The binder covers a patch of the target made of the face and edge of a β-sheet, with a neighboring helix and loop. Exposed hydrophobic side chains lie there among charged ones. The target is a Pcc1-like subunit of the KEOPS complex from Thermoprotei, and the binder is a nanobody.

Target sequence: MSYKALITLELDSGEEAKTVYEAILPEARNMPSERTRAFIIRDGKEIRLTVEADTSSSLRAALNSYLSWLSSIVKTVKYVREVETYGRKNTS

Starting nanobody: EVQLVESGGGLVQPGGSLRLSCAASGRISSDAVMGWFRQAPGQEREFVALIFWSNGFTDYSDSAKGRFTISRDNAKNTVYLQMNSLKPEDTGVYFCAAVTRSGIGFDYWGQGTQVTVSS

In silico complex, binder last:
């Protein structure tokens, strides 16, 4: 039997979630090809990650990698959006 | 190389039902994920449902839960979407999609089948 985890990340808006999702896709293509089964989709302001592995320890390792990576992307997107908002207020 | 062909779309009254089919030609690996997306005119394509080929696990969008059921027939390389209690908001082009190996995002898309829900 395989082990499976579903992680849901709810962002502040659908626009933010779309931006995060679109940033994920190019980075995912640069990751090493592994036997880890992972799948990411967006539904509104949610990003849903499904990970499947043969053992619980493999699942834990894969989750740590993907969550760390997703956290970095989310922080970057929030920082860029904050800078853009501040710049717009100062230029008007 | 995988080709996906959707069928089963049509015109139906609110409250009605439709069953969509997606036949896959070519090789489908045991680690494939298949799903359904829909797109109304002028809107982005949105997730409806997915199924893991290996074990049959499913996931649904909030709008589909309780009304739609995704299923598969391994022998026919076919995925189905049973749509019940249809609403005008469900109107759109329904696309079948697949990823045939472990990865992120869908690699293959069908051309779509029109679903219209109106009185």
């Amino acid at each position: 039997m395989s082990y499976k985890a579903l992680i849901t990340l709810e962002l502040d808006s659908g626009e933010e979630a779309k931006t995060v999702y679109e940033a994920i896709l190019p980075e995912a293509r640069n990751m090493p090809s592994e036997r880890t089964r992972a799948f990411i989709i967006r539904d509104g302001k949610e990003i849903r990650l499904t990970v499947e592995a043969d053992t619980s320890s493999s699942l834990r390792a894969a989750l740590n990698s993907y969550l760390s990576w997703l956290s970095s992307i989310v922080k970057t997107v929030k920082y860029v959006r904050e800078v853009e908002t501040y710049g717009r207020k100062n230029t008007s | 190389e995988v080709q996906l062909v959707e069928s089963g779309g049509g015109l139906v009254q609110p409250g009605g039902s439709l069953r969509l089919s997606c036949a896959a030609s070519g090789r489908i690996s045991s680690d494939a994920v298949m799903g359904w997306f829909r797109q109304a005119p002028g809107q982005e394509r949105e997730f409806v449902a997915l199924i893991f080929w290996s074990n049959g696990f499913t996931d649904y969008s909030d709008s589909a839960k309780g009304r739609f059921t995704i299923s598969r027939d391994n022998a026919k390389n076919t995925v189905y979407l049973q749509m019940n209690s249809l609403k005008p908001e469900d109107t759109g082009v329904y696309f079948c999609a697949a990823v045939t190996r472990s990865g992120i995002g869908f690699d293959y898309w069908g051309q779509g089948t029109q679903v219209t829900v109106s009185s």

All structures and binding effects here are computed, and however reasonable they look, none has been measured. Residues are numbered sequentially along each chain, without an antibody numbering scheme. Each trial makes replacements in the nanobody and is compared with the baseline, the best design so far. CDR1, CDR2 and CDR3 are the nanobody's binding loops.

## Trial 1

What do Asp31His in CDR1 and Ile104Leu in CDR3 do? Asp31 grazes target Arg37, while Ile104 rests on target Ala28 and Ile40.

Prediction: The pair is neutral, and the baseline stays. His31 packs against Arg37. Leu104 touches target Ala28, Ala38, Phe39, Tyr66 and Trp69, and its backbone hydrogen-bonds to that of Ile40. The wider contacts bring no computed gain.

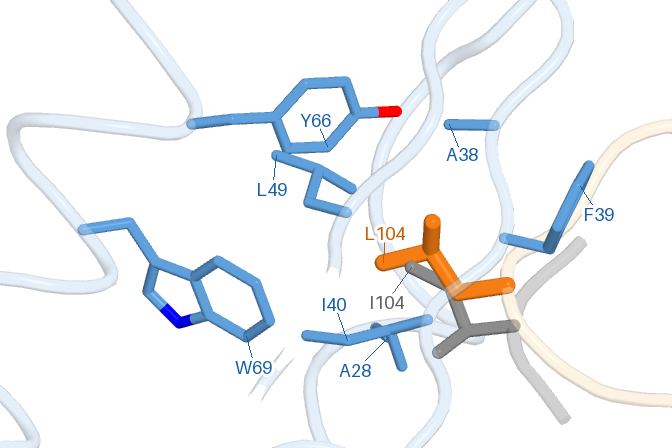
Ile104Leu near target Ala28, Phe39, Ile40 and Trp69, with the old side chain gray, the new one orange and target residues blue. Throughout, dashed lines are the polar contacts of just the one model drawn; the text follows the consensus of the predictions, so the two can differ.

## Trial 2

How do Val33Thr in CDR1 and Arg101Lys in CDR3 fare? Val33 lies against target Phe39, and Arg101 has no steady partner.

Prediction: Binding is unchanged, so neither is kept. Thr33, shaped much like valine, still meets Phe39, and Lys101 finds no lasting contact. Binder Ile104 gains contact with Phe39, while binder Glu44 loses its salt bridge to target Lys18.

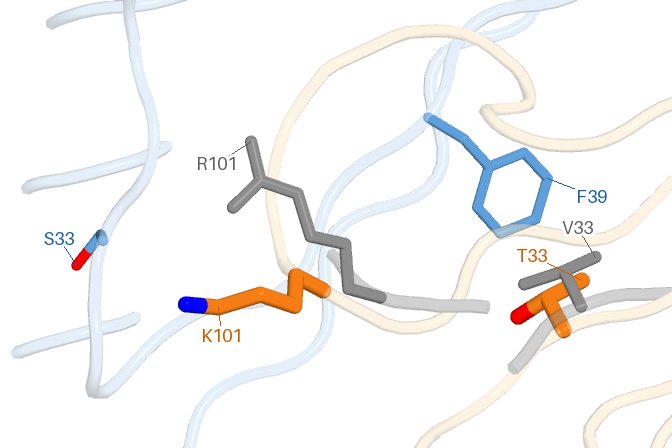
Val33Thr and Arg101Lys, with target Ser33 and Phe39.

## Trial 3

What follows from Ser102His and Phe106Leu, both in CDR3? Ser102 brushes target Thr36 and Arg37, and Phe106 packs against target Phe39.

Prediction: Computed binding goes down, and both are dropped. The variant cannot be placed reliably on the target. Leucine may cover Phe39 less well than an aromatic ring does, but either replacement could be responsible.

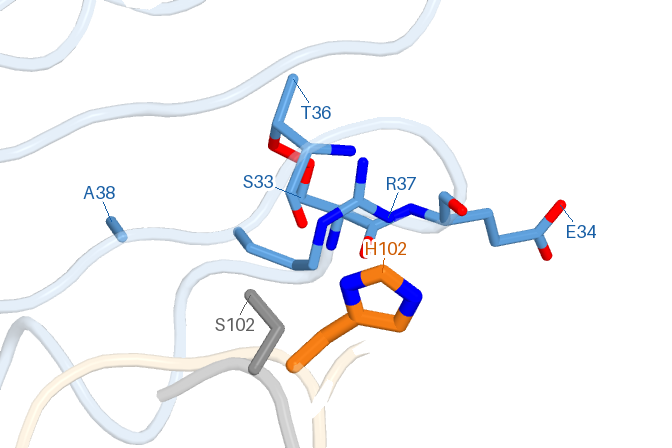
Ser102His beside target Thr36, Arg37 and Ala38.

## Trial 4

What if Phe106Leu is paired with Asp59Tyr in CDR2? Asp59 forms a salt bridge with target Arg48, and Phe106 sits on target Phe39.

Prediction: This pair is deleterious and is discarded. The binding geometry is again uncertain. Tyrosine cannot supply the negative charge that suits Arg48, though Leu106 is just as much a suspect.

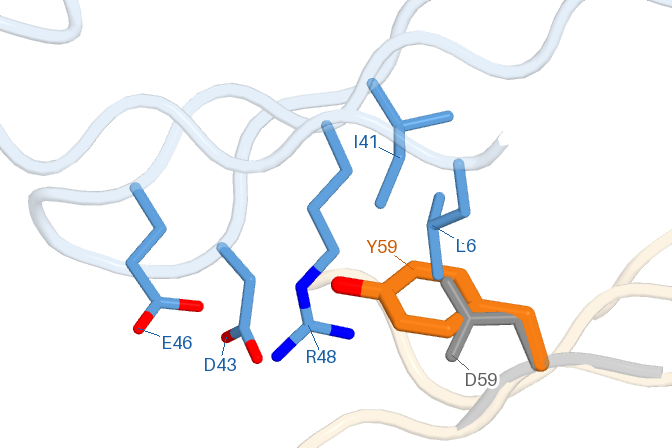
Asp59Tyr laid onto the baseline pose, near target Leu6, Ile41 and Arg48.

## Trial 5

What happens with Ser54Tyr in CDR2 and Ser102His? Ser54 hydrogen-bonds to target Arg37, which Ser102 lightly touches along with Thr36.

Prediction: The replacements are harmless, and the baseline stands. Tyr54 only skims target Arg37 and Glu52, and His102 skims Pro32. Binder Leu50 gains contact with target Ile41. Since histidine is tolerated here, Phe106Leu becomes the likelier cause of the loss in trial 3.

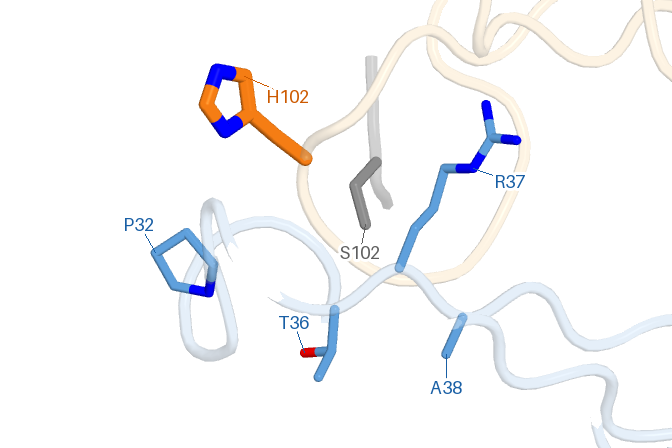
Ser102His with target Pro32, Thr36 and Arg37.

## Trial 6

How does Asp59Tyr do alongside Ser102Thr? Asp59 pairs with target Arg48, while Ser102 sits loosely by target Thr36 and Arg37.

Prediction: Binding is reduced, and neither is retained. No dependable pose emerges. Both variants with Tyr59 now score below the baseline, which suggests that the salt bridge matters, although the replacement is never tried alone.

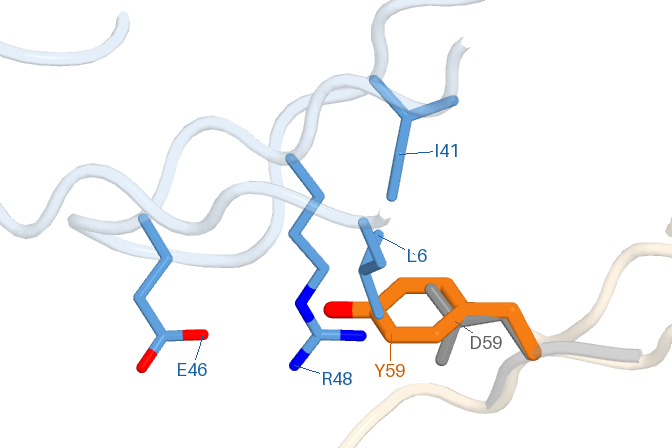
Asp59Tyr superimposed on the baseline pose, with target Ile41, Glu46 and Arg48.

## Trial 7

What is the effect of Val33Ile and, in CDR2, Phe52Trp? Val33 contacts target Phe39, and Phe52 contacts target Thr50.

Prediction: The pair stabilizes the complex and enters the baseline. Ile33 keeps Phe39 and reaches target Arg37, while Trp52 spreads over Arg37, Thr50 and Glu52. The larger side chains probably cover the sheet more fully, but their contributions cannot be separated.

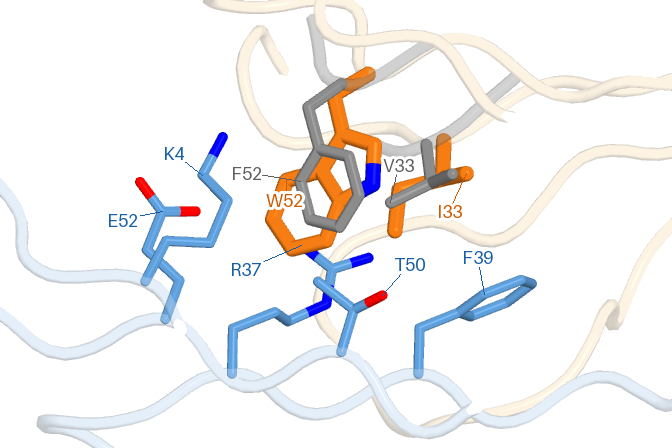
Phe52Trp and Val33Ile against target Arg37, Phe39, Thr50 and Glu52.

## Trial 8

What comes of Gly103Ile and Phe106Asp in CDR3? Gly103 makes slight contact with target Ala38, and Phe106 lies on target Phe39.

Prediction: They are strongly deleterious and are rejected. The model finds no convincing placement. Aspartate is a poor partner for a hydrophobic ring, and isoleucine may restrict a loop that relies on glycine's flexibility.

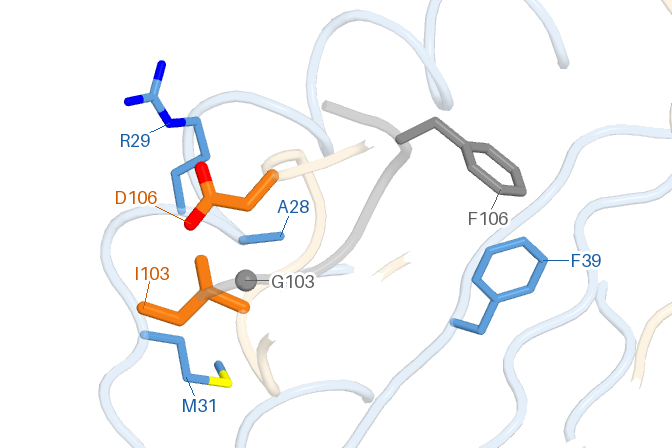
Gly103Ile and Phe106Asp, with target Ala28, Arg29, Met31 and Phe39.

## Trial 9

What do Asp59Trp and, in CDR3, Asp107Trp do? Asp59 is the partner of target Arg48, whereas Asp107 has no stable contact.

Prediction: The result is neutral, and the baseline is retained. The nanobody docks differently, with Trp59 on target Thr19, Val77 and Val80 and Trp107 on Tyr79. This therefore says little about whether tryptophan fits the original site.

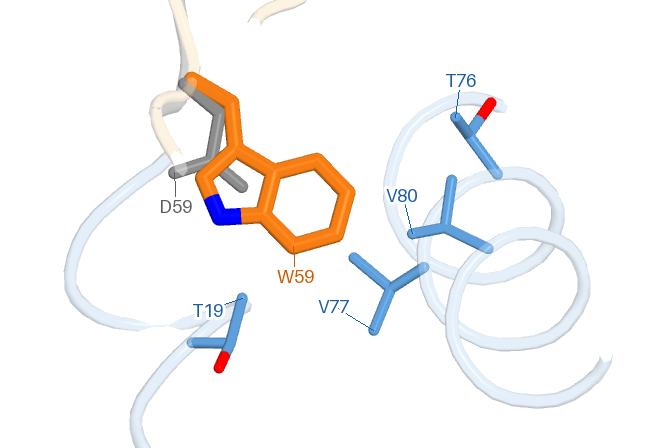
Asp59Trp with the old binder laid onto the new pose, near target Thr19, Val77 and Val80.

## Trial 10

How do Ser54Gly and Ile104Val fare? In the current baseline, Ser54 has no steady contact, and Ile104 touches target Ala28 and Ile40.

Prediction: Binding is improved, and both are carried forward. Gly54 stays free of the target, while Val104 nestles among target Tyr21, Ile24, Leu25, Ala28 and Ile40. The smaller side chain may seat better between helix and sheet, though glycine could also help CDR2 turn. Binder Asp31 gains a salt bridge to target Arg37, and binder Asp62 loses one to Arg48.

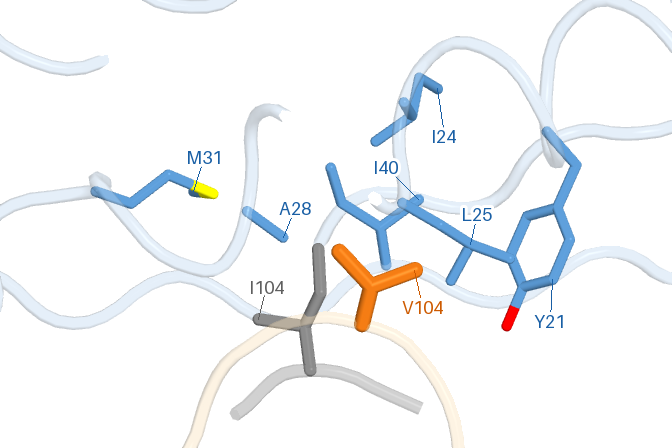
Ile104Val with the old binder laid onto the new pose, among target Tyr21, Ile24, Leu25, Ala28 and Ile40.

## Trial 11

What about Val104Ile together with Phe106Tyr? Val104 contacts the target helix and Ile40, and Phe106 now covers target Phe39 and Ile41.

Prediction: Computed binding goes down sharply, so the baseline holds. Ile104 touches target Ala28, Ala38, Phe39 and Ile40 but misses Tyr21, Ile24 and Leu25. Tyr106 keeps Phe39 and loses Ile41. Both the extra methyl group and the polar hydroxyl may disturb a close hydrophobic fit.

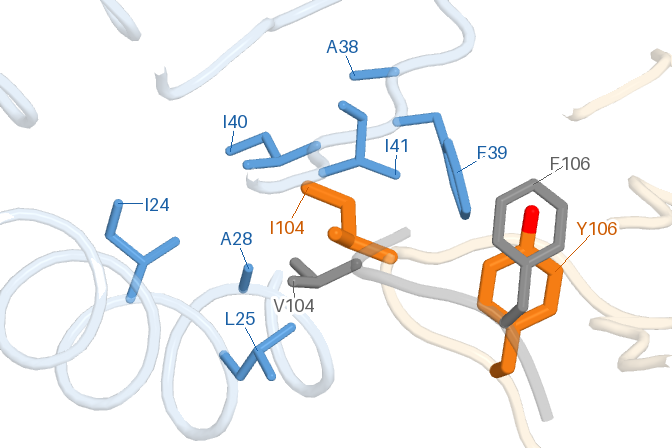
Val104Ile and Phe106Tyr, with target Leu25, Ala28, Phe39, Ile40 and Ile41.

## Trial 12

What follows from Asp59Glu and, in CDR3, Gly105Pro? Asp59 touches target Leu6 and pairs with Arg48. The Gly105 backbone hydrogen-bonds to target Tyr21 and the Ile40 backbone.

Prediction: The pair is harmful and is set aside. Glu59 hydrogen-bonds to target Thr50 instead of pairing with Arg48, and Pro105 leans on target Leu25 and Arg29. Backbone bonds from binder positions 103 and 105 to Ile40 disappear. Glutamate may be too long, or proline, rigid and lacking an amide hydrogen, may ill suit the strand edge.

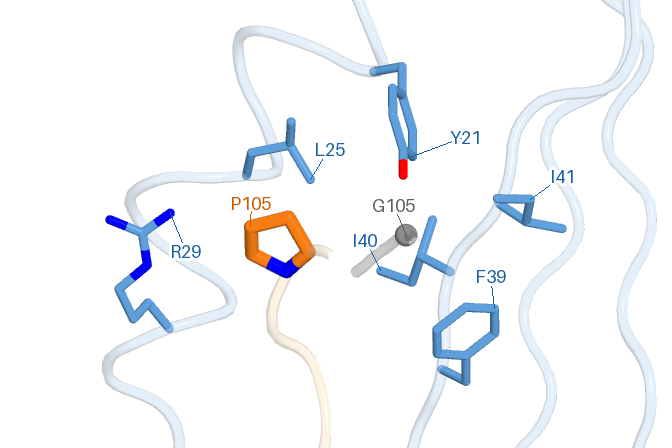
Gly105Pro near target Tyr21, Leu25, Arg29 and Ile40.

## Trial 13

What happens with Asn55Asp and Phe57Trp in CDR2? Asn55 grazes target Glu52, and Phe57 rests on target Ser2, Lys4 and Glu52.

Prediction: Binding is unchanged, and neither is adopted. Asp55 forms a salt bridge with Lys4 but also approaches the like charge of Glu52, so the effects may cancel. Trp57 packs against target Lys4, Leu6 and Thr50.

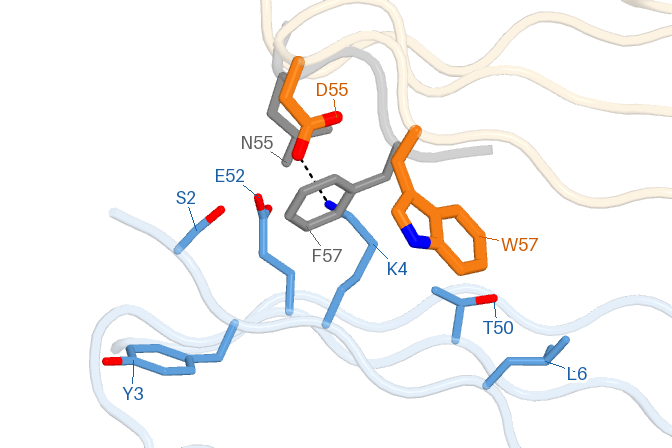
Phe57Trp and Asn55Asp, with target Lys4, Leu6, Thr50 and Glu52.

## Trial 14

What do Phe57Arg and Gly105Ser do? Phe57 lies over target Ser2, Lys4 and Glu52, while Gly105 makes backbone hydrogen bonds to target Tyr21 and Ile40.

Prediction: They are beneficial and become part of the baseline. The pose shifts, with Ser105 hydrogen-bonding to target Arg29 and Arg57 only brushing Thr50 and Glu52. In the binder framework, Phe37 gains contact with target Ile41 and Glu44 pairs with Lys18, while Phe47 loses contacts with Asp43 and Arg48. The gain may reflect this overall reseating more than any single bond.

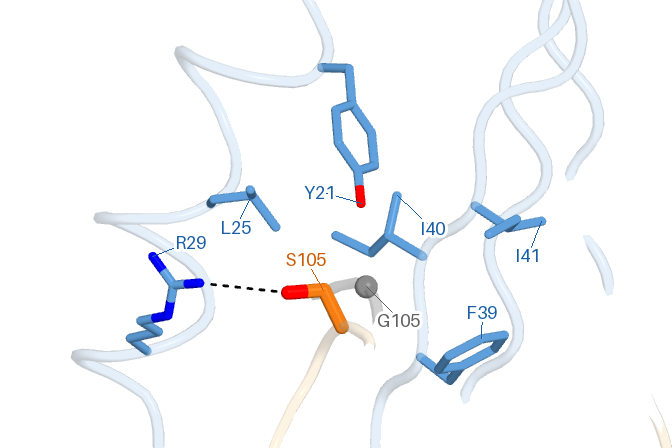
Gly105Ser beside target Tyr21, Leu25, Arg29 and Ile40.

## Trial 15

How does Asn55Asp fare with Ser105Gln? Asn55 now lightly touches target Lys4, and Ser105 hydrogen-bonds to target Arg29.

Prediction: The combination is neutral, leaving the baseline in place. Asp55 again pairs with Lys4, and Gln105 trades the Arg29 bond for packing on target Leu25. That bond appears dispensable, unless the new salt bridge compensates for it.

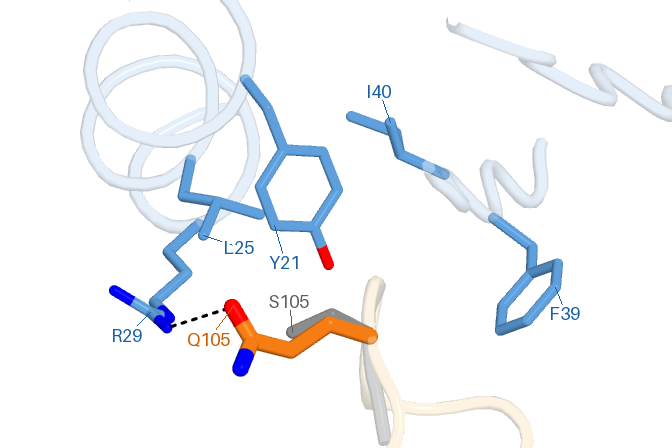
Ser105Gln near target Tyr21, Leu25 and Arg29.

## Trial 16

What is the effect of Thr100Asn and Ser105Val in CDR3? The Thr100 backbone hydrogen-bonds to target Arg37, and Ser105 bonds to target Arg29.

Prediction: The pair destabilizes the complex and is not kept. Asn100 hardly touches Arg37, and Val105 packs against target Tyr21 and Leu25. Binder Gly103 picks up a backbone bond to Arg37, but the new contacts apparently fail to make up for the two original bonds.

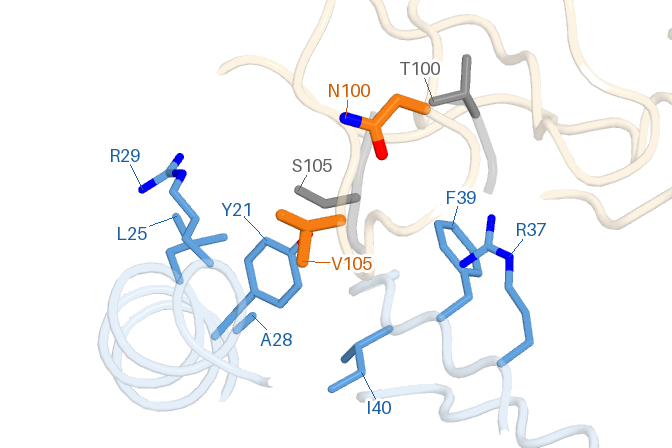
Ser105Val and Thr100Asn, with target Tyr21, Leu25, Arg29 and Arg37.

## Trial 17

What comes of Asp59Trp with Arg101Asn? Asp59 pairs with target Arg48, and Arg101 now hydrogen-bonds to the backbone of target Glu34.

Prediction: Binding is greatly reduced, and both are dropped. The pose is too uncertain to show new contacts. Tryptophan removes a charge pair and asparagine may be too short to reach the target loop, so two anchors could be lost together.

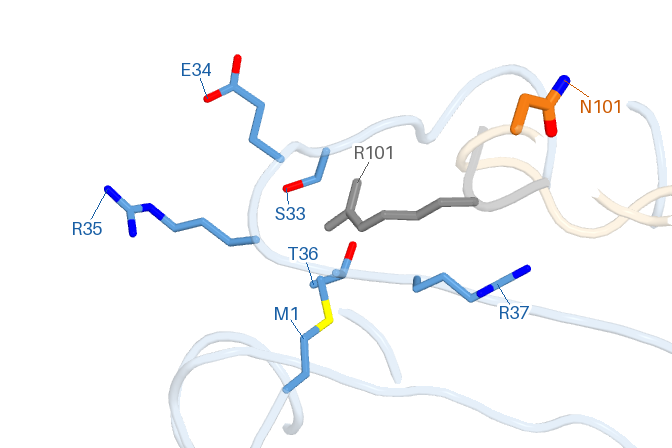
Arg101Asn overlaid on the baseline pose, near target Ser33, Glu34 and Arg35.

## Trial 18

What do Trp52Gln and Ser105Lys do? Trp52 covers target Thr50 and Glu52, and Ser105 bonds to target Arg29.

Prediction: They are very harmful, and the baseline remains. Gln52 hydrogen-bonds to target Lys4, Lys105 rests on target Leu25, and binder Phe37 and Phe106 both lose target Ile41. Likely causes are the loss of tryptophan's broad surface and a positive charge placed near Arg29.

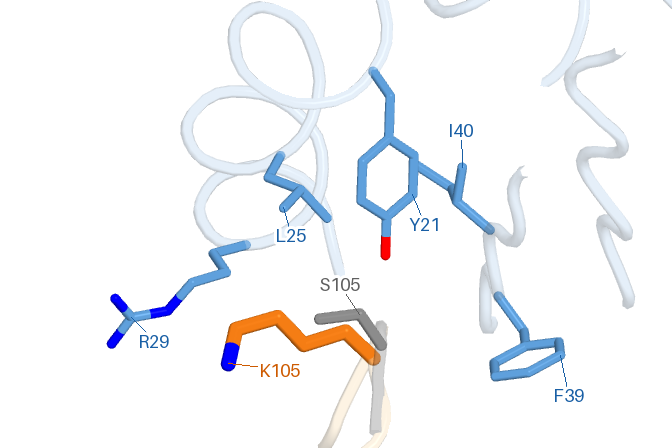
Ser105Lys with target Tyr21, Leu25 and Arg29.

## The final design

The best design comes from trial 14 and carries Val33Ile, Phe52Trp, Ser54Gly, Phe57Arg, Ile104Val and Gly105Ser. Its predicted binding is much improved over the start, and its interface is modelled with confidence.

Final nanobody: EVQLVESGGGLVQPGGSLRLSCAASGRISSDAIMGWFRQAPGQEREFVALIWWGNGRTDYSDSAKGRFTISRDNAKNTVYLQMNSLKPEDTGVYFCAAVTRSGVSFDYWGQGTQVTVSS

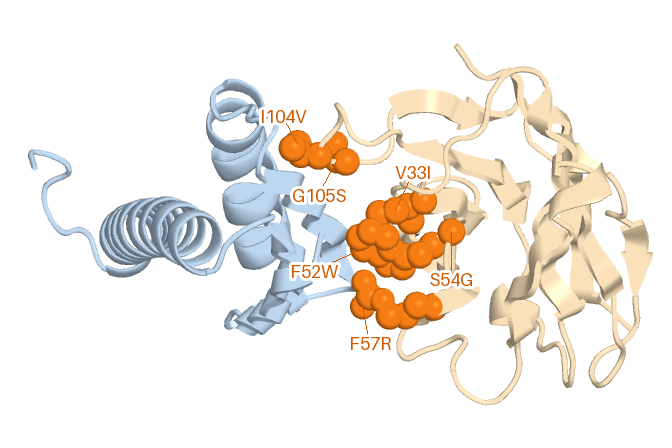
The final complex, with the target pale blue, the binder pale orange and side chains that differ from the start as orange spheres.

## What does this target want from a binder?

The predictions favor hydrophobic cover for target Phe39 and Ile41. Binder Ile33, Leu50, Val99 and Phe106 surround the first, and Phe37, Phe47 and Phe106 meet the second. They also favor a broad aromatic at binder position 52, over target Thr50 and Glu52, and a compact valine at 104, whose backbone pairs with target Ile40.

Around this core, the favored design puts acidic side chains opposite basic ones: binder Asp59 and Asp62 at target Arg48, and binder Glu44 at target Lys18 and Arg42. Binder Thr100 and Arg101 hydrogen-bond to target Arg37 and Glu34. Serine or glutamine suits binder position 105, while positions 54, 55 and 57 appear more forgiving.

The predictions argue against replacing binder Phe106, against losing Asp59 or Trp52, and against proline, valine or lysine at 105. Because every trial changes two residues, these cautions are inferences, best supported at 106 and 59, where losses recur with different partners.